The target is the UPF0033 domain-containing protein from Actinomyces.

Target sequence: MRTVLETTGQVCPFPVIEAEEAMEDLDIGDELVIGFDCTQGTQSLPAWAADNGYTVTEFERTGDAAWTITVRK

Starting minibinder sequence: SLSIAELIDRALPLIMKFKRALRRGGGRLLPGSRFTRADHARLVSLLQQTVDYYRTRDRKAYDDFQAMLDKVLANQ

The two are predicted to dock like this:
Amino acid sequence: MRTVLETTGQVCPFPVIEAEEAMEDLDIGDELVIGFDCTQGTQSLPAWAADNGYTVTEFERTGDAAWTITVRK
Amino acid sequence: SLSIAELIDRALPLIMKFKRALRRGGGRLLPGSRFTRADHARLVSLLQQTVDYYRTRDRKAYDDFQAMLDKVLANQ
Repeated sequence: MRTVLETTGQVCPFPVIEAEEAMEDLDIGDELVIGFDCTQGTQSLPAWAADNGYTVTEFERTGDAAWTITVRK
Repeated sequence: SLSIAELIDRALPLIMKFKRALRRGGGRLLPGSRFTRADHARLVSLLQQTVDYYRTRDRKAYDDFQAMLDKVLANQ
């Protein structure tokens, strides 16, 4: 199952906070697609995924200062 | 005084610890929670400083941090 979480317009650390909250509702093997535009998120979201044993399956820049990262539980 | 980046760096792990403790307690902090009274006081201090930083700088960020601070204050 693939769930989209759009966090553009939120300052750090809120994208990470929302991502962890969203993961609590997902099953193992589900994917969370996170849109964000906070630059520290390019470091904090992959680190958060690694700390929880999640897999980053996609990580793309979508604009000048906007990104999408996909994380599998 | 800490920079905004340092405030966020220090607040994030306490925010996560707080939210996990609430989830384990079904929406409240249970006796014996790993989120201690010292953790609570420290998180309140960090969030208040973050709220104060954004008060005149970014209305949305101010509102978001104020909402987090309000939730923490309501739970101990």

Every structure and every effect on binding described here was predicted by computation, not measured.

## Mutant 1: I8W

Ile8, on the binder's first helix, rested against the target's Cys12 and Pro13. With tryptophan there, the mutant ranked far lower than the start and was dropped. No reliable bound position emerged, probably because the broad, rigid ring did not fit beside this target loop.

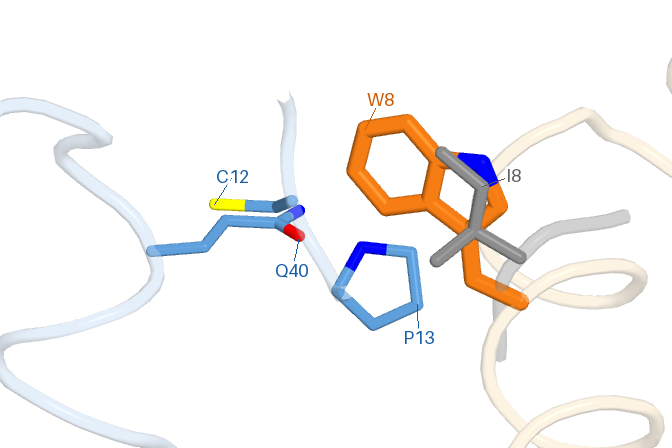
I8W beside target Cys12, Pro13 and Gln40, with the old side chain gray, the new one orange and the target's residues blue. Dashes in these pictures mark polar contacts in a single prediction; the text counts only contacts that most of the models share.

## Mutant 2: I15G, M16Y, Y54F

On helix 1, Ile15 touched target Ile17, and Met16 lay across target Val16, Ile17 and Glu20. Tyr54, on helix 2, only grazed target Val11. Changing all three gave a much lower rank, so the start was kept. The model could not place this binder with confidence. Glycine removes a nonpolar side chain and tends to destabilize helices, but its effect was not separated from the others.

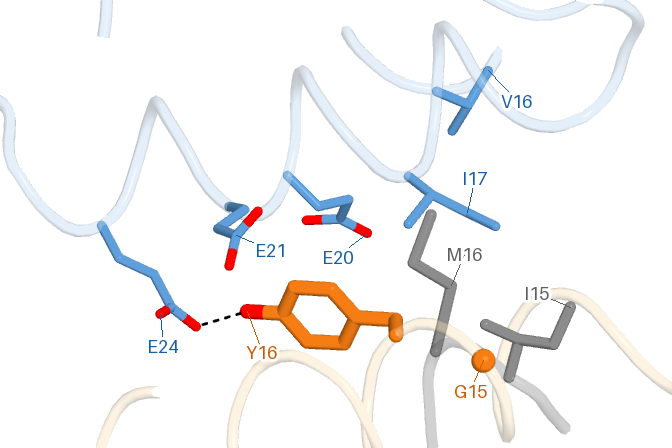
M16Y and I15G with target Val16, Ile17, Glu20, Glu21 and Glu24.

## Mutant 3: M16I, Y54T, D64Q

Met16 and Tyr54 were replaced again, now alongside Asp64, which leaned on target Phe14 from helix 3. This mutant ranked higher and became the best design so far.

Gln64 hydrogen-bonded to the backbone of target Gly9 and Val11 and nestled against Gln10, Val11 and Phe14. Ile16 touched only target Glu20, and Thr54 made no lasting contact. Elsewhere, binder Lys19, Arg20 and Arg23 gained salt bridges to target Glu18, Glu24 and Asp25, respectively, while Ile8 lost target Cys12. Glutamine is longer than aspartate and can donate hydrogen bonds, which may suit an exposed loop backbone, although the gain belonged to the three mutations together.

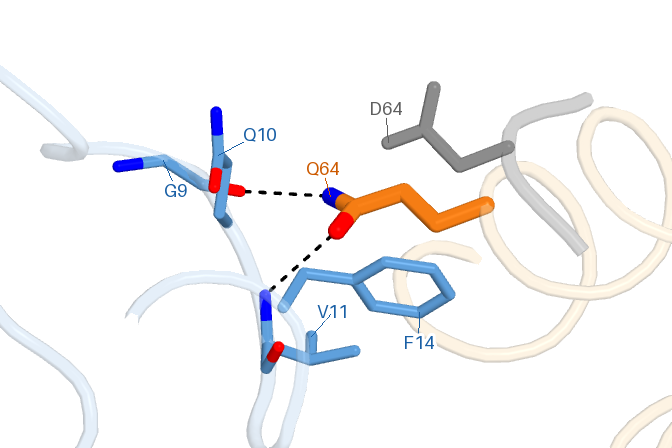
D64Q with target Gly9, Gln10, Val11 and Phe14.

## Mutant 4: F65V

Valine replaced Phe65, the helix 3 residue lying against target Pro13 and Phe14. The rank fell far below that of mutant 3, and no dependable complex was predicted. Valine was probably too short to cover the target's rings as phenylalanine had.

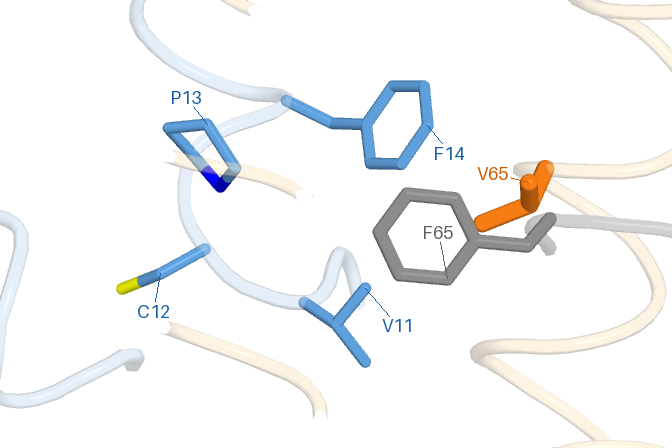
F65V with target Val11, Cys12, Pro13 and Phe14.

## Mutant 5: K19F, Q64I

Nonpolar residues replaced Lys19, which touched target Ile17 and paired with Glu18 and Glu21, and Gln64, which bonded to the target loop's backbone. The pair ranked far lower than mutant 3. Its placement was uncertain, plausibly because neither new side chain could make the old polar contacts.

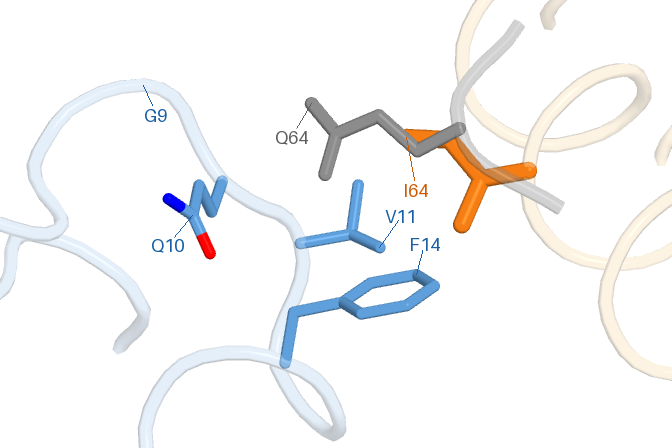
Q64I with target Gly9, Gln10, Val11 and Phe14.

## Mutant 6: Q64I

Here the loop-binding Gln64 became isoleucine while Lys19 stayed. This mutant also ranked far lower and lacked a convincing bound position. Q64I was thus damaging by itself, presumably because a hydrocarbon side chain cannot hydrogen-bond to backbone. The separate cost of K19F remained unknown.

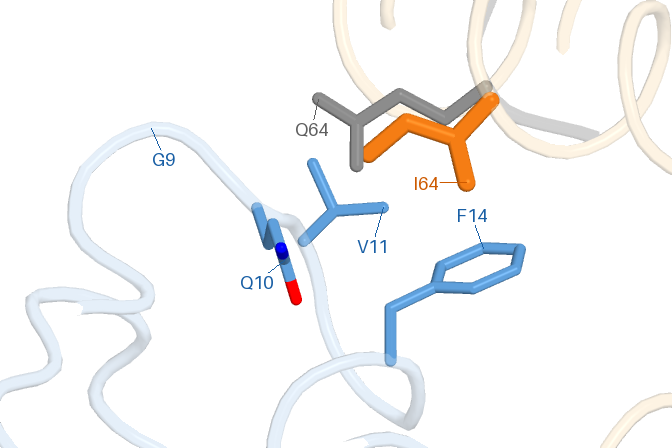
Q64I laid onto the earlier design's pose, with target Gly9, Gln10, Val11 and Phe14.

## Mutant 7: Q64L, F65V

These mutations altered neighbors on helix 3 that both touched target Phe14. The result ranked much lower than mutant 3, with no trustworthy complex. Since F65V alone had caused a large drop, little could be concluded about leucine.

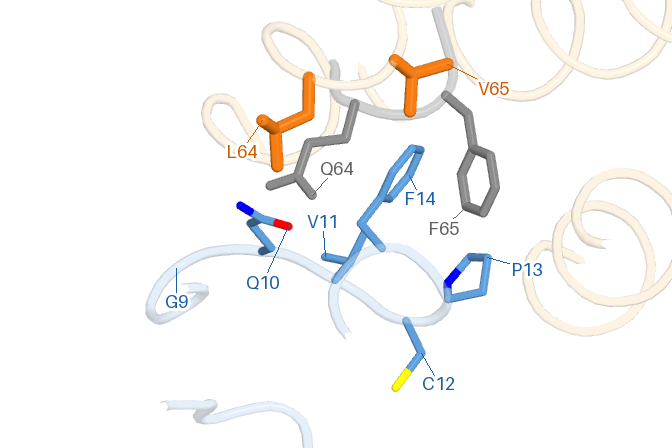
Q64L and F65V with the target stretch from Gly9 to Phe14.

## Mutant 8: L12T

In the best design so far, Leu12 on helix 1 touched target Pro13 and Ile17. Threonine ranked higher, and L12T was carried forward.

Thr12 kept the same partners. Binder Ile16 now reached target Ile17, and Arg20 took over from Arg23 in lying against target Glu24. A smaller side chain may have let the helix settle more comfortably, though the contacts at position 12 did not themselves explain the gain.

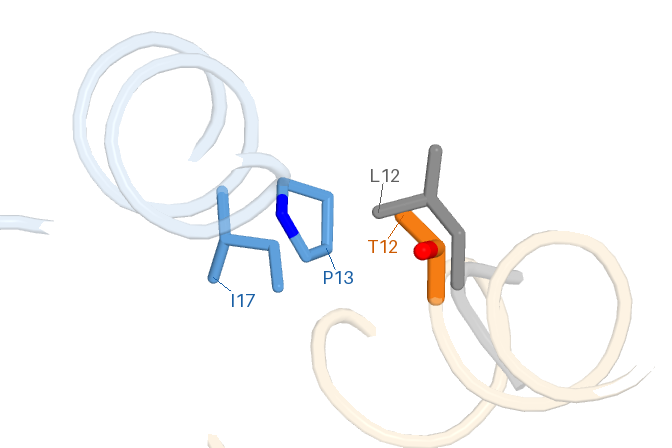
L12T with target Pro13 and Ile17.

## Mutant 9: Q64H

Histidine replaced Gln64, the partner of the backbone at target Gly9 and Val11. It ranked far lower than mutant 8. His64 still touched target Gln10, Val11 and Phe14, but the backbone hydrogen bonds vanished, and binder Ala61 lost target Val11. Covering the loop was apparently no substitute for bonding to it.

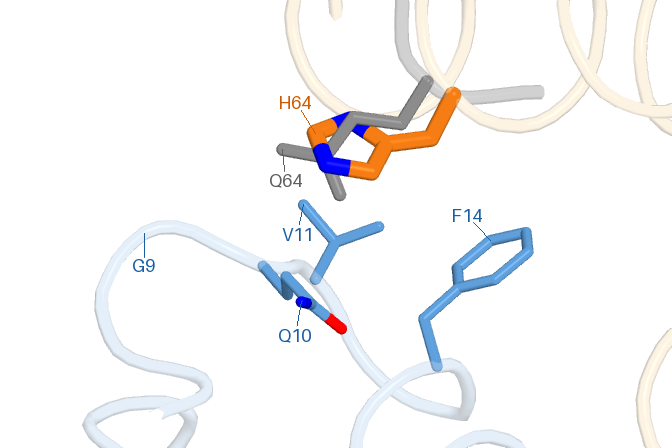
Q64H with target Gly9, Gln10, Val11 and Phe14.

## Mutant 10: R20E, R23W, A61L

Before these mutations, binder Arg20 formed salt bridges with target Glu20 and Glu24, Arg23 paired with target Asp25, and Ala61 touched target Val11. The combination ranked far below mutant 8 and could not be placed reliably. Likely causes included repulsion between the new glutamate and the acidic target helix, lost salt bridges, and crowding by leucine.

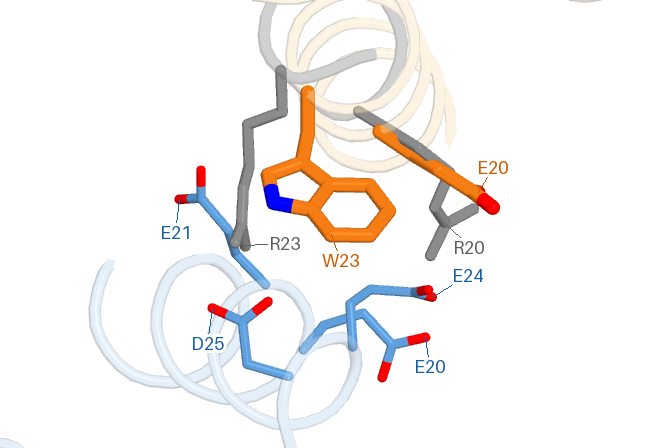
R23W and R20E with target Glu20, Glu21, Glu24 and Asp25.

## Mutant 11: R24Q

Binder Arg24, on helix 1, only brushed target Glu24. With glutamine, the rank was about the same, and mutant 8 remained the best design so far. Gln24 had no persistent target contact, suggesting that this position lay outside the working interface.

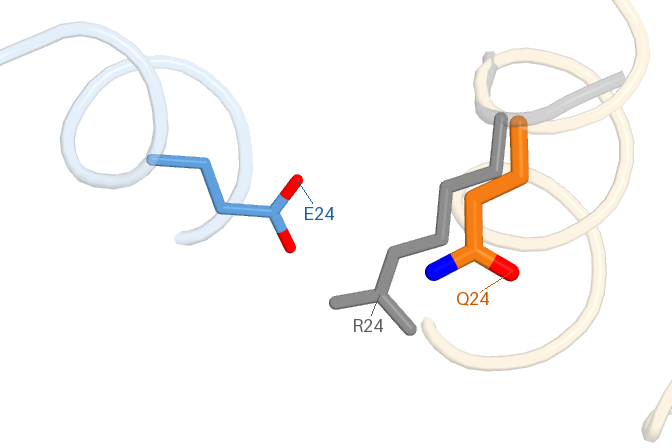
R24Q with target Glu24.

## Mutant 12: Q64S

Serine shortened the side chain at position 64, where glutamine had spanned target Gly9, Gln10, Val11 and Phe14. A far lower rank followed. Ser64 retained only Phe14, and a new salt bridge from binder Lys60 to target Asp37 did not compensate. Although polar, serine probably could not reach the loop backbone.

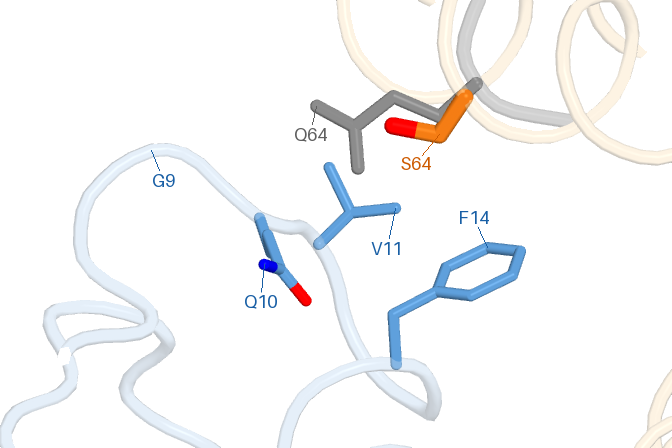
Q64S with target Gly9, Gln10, Val11 and Phe14.

## Mutant 13: K19S, R20Y, Q64V

This set changed Lys19 and Arg20, both paired with target glutamates, together with Gln64 at the target loop. It ranked much lower than mutant 8, and its bound arrangement was unresolved. Removing polar contacts from both regions was the likely cause, with no single mutation isolated.

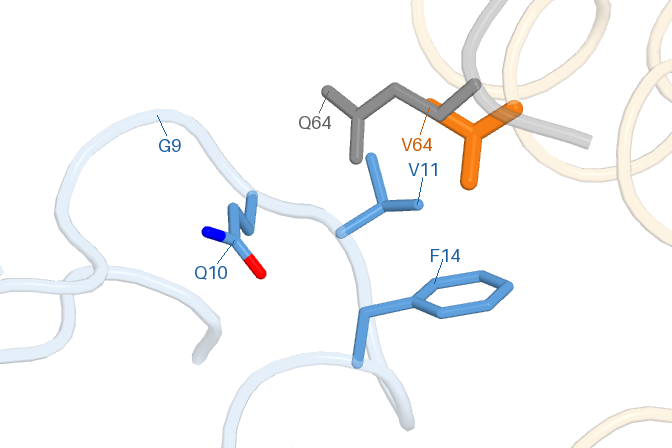
Q64V with target Gly9, Gln10, Val11 and Phe14.

## Mutant 14: I8M, I16M

Methionine replaced both Ile8, which touched target Pro13, and Ile16, which touched target Ile17 and Glu20. Ranking higher than mutant 8, this became the best design so far.

Met8 stayed on Pro13, while Met16, the starting residue restored, added target Val16. Binder Lys19 lost its contact with target Ile17. Long, flexible methionine may follow this surface better than branched isoleucine, without the rigid bulk of the tryptophan tried at position 8. Neither mutation could be credited alone.

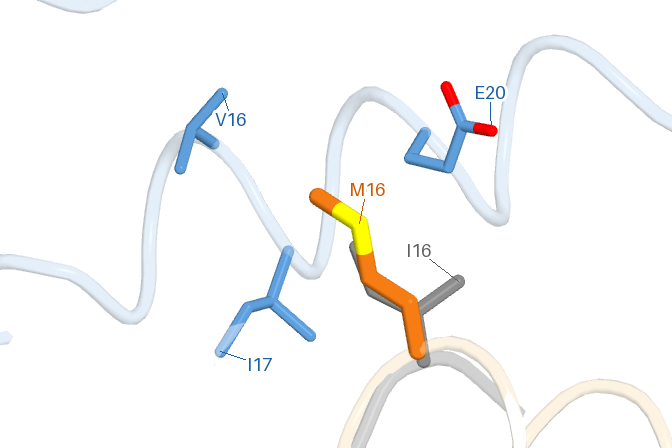
I16M with target Val16, Ile17 and Glu20.

## Mutant 15: Q64K

Lysine put a charged amine in place of the Gln64 amide that bonded to target Gly9 and Val11. The mutant ranked far lower than mutant 14. Lys64 hydrogen-bonded to target Gln10 and touched Val11 and Phe14, but the original backbone bonds were gone, as was the salt bridge from binder Lys19 to target Glu18. The loop seemed to favor glutamine's particular geometry over length or polarity alone.

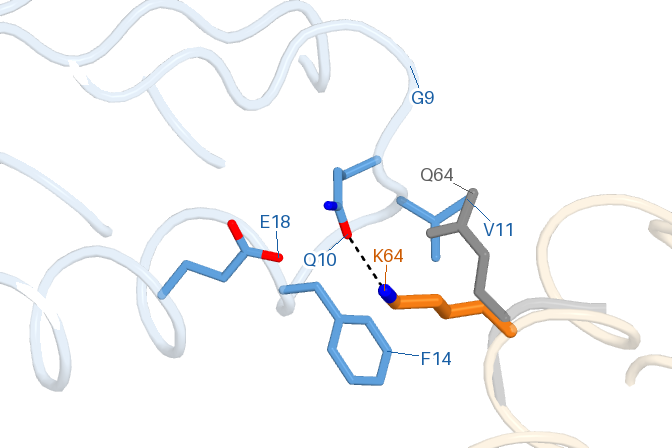
Q64K with target Gly9, Gln10, Val11, Phe14 and Glu18.

## Mutant 16: K19M, R20P

Lys19 had paired with target Glu18 and Glu21, and Arg20 with target Glu20 and Glu24. Replacing both sent the rank far lower, and no credible complex emerged. The loss of positive charge probably mattered, and proline may also have distorted helix 1.

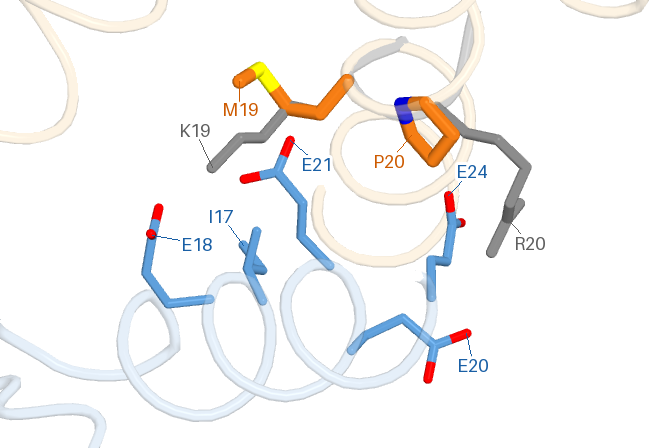
K19M and R20P laid onto the earlier design's pose, with target Ile17, Glu18, Glu20, Glu21 and Glu24.

## Mutant 17: R23K

Arg23, which in mutant 14 formed salt bridges with target Glu24 and Asp25, became lysine. The rank was essentially unchanged, and the mutation was not kept. Lys23 paired only with Asp25, suggesting that either positive side chain could serve here.

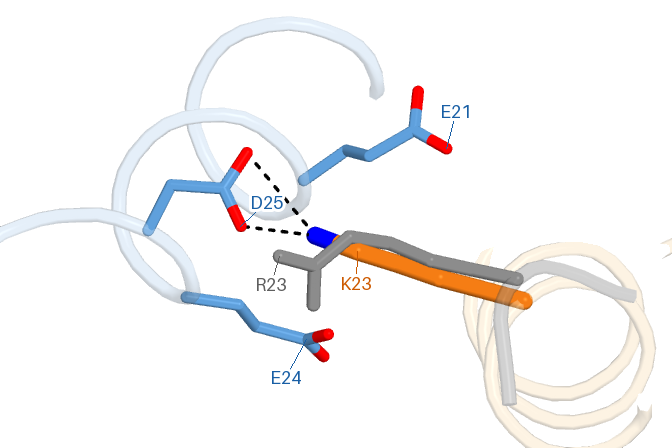
R23K with target Glu21, Glu24 and Asp25.

## Mutant 18: K60Y, M68W

On helix 3, Lys60 lay against target Gly9 and Val11, and Met68 against target Phe14. With aromatic residues at both positions, the mutant ranked far below mutant 14. It had no well-defined bound position, perhaps because one or both rings crowded the target.

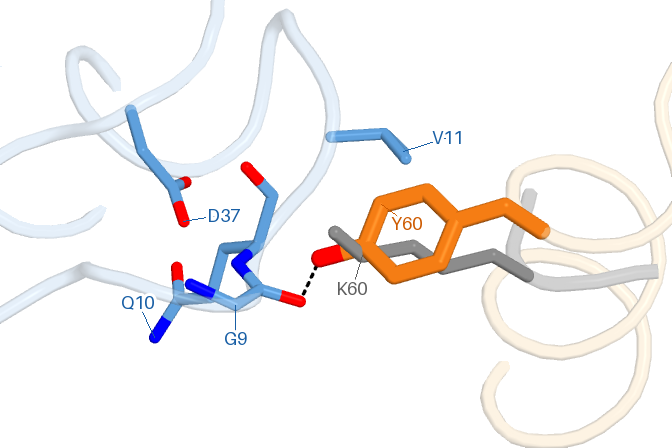
K60Y with target Gly9, Gln10, Val11 and Asp37.

## What the predictions favored

The best design overall was mutant 14, which ranked far higher than the start and had a confidently predicted interface. It carried I8M, L12T, Y54T and D64Q, with position 16 back at methionine.

Final sequence: SLSIAELMDRATPLIMKFKRALRRGGGRLLPGSRFTRADHARLVSLLQQTVDYTRTRDRKAYDQFQAMLDKVLANQ

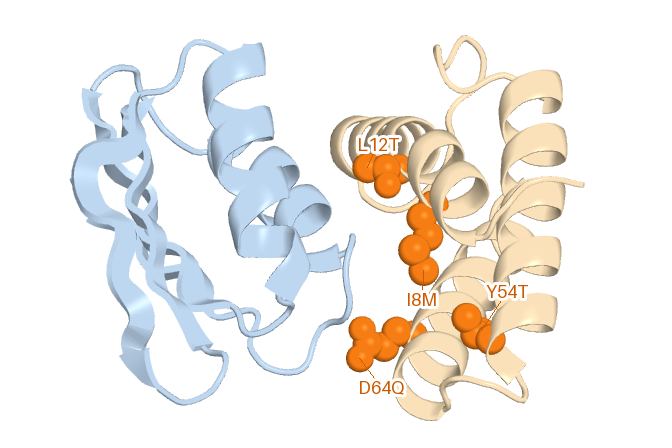
The whole final complex, with the target pale blue, the binder pale orange and the side chains that differ from the start as orange spheres.

At the target loop, the predictions favored glutamine at binder position 64, hydrogen-bonded to the backbone of Gly9 and Val11. Next to it, they favored the large ring of Phe65 over valine against target Pro13 and Phe14. Binder Lys60, Ala61 and Met68 completed this patch.

Along helix 1, the favored design covered target Pro13, Val16 and Ile17 with uncharged, nonaromatic side chains: Met8, Thr12, Ile15 and Met16. It met the target's acidic stretch from Glu18 to Asp25 with positive charges at binder positions 19, 20 and 23. Lysine served about as well as arginine at 23, and position 24 tolerated losing its charge.

The predictions argued most directly against tryptophan at binder position 8, valine at 65, and isoleucine, histidine, serine or lysine at 64. With less certainty, because these mutations came in groups, they also disfavored glycine or proline within helix 1, removal of its salt-bridging charges, and bulkier residues at 16, 60, 61 and 68.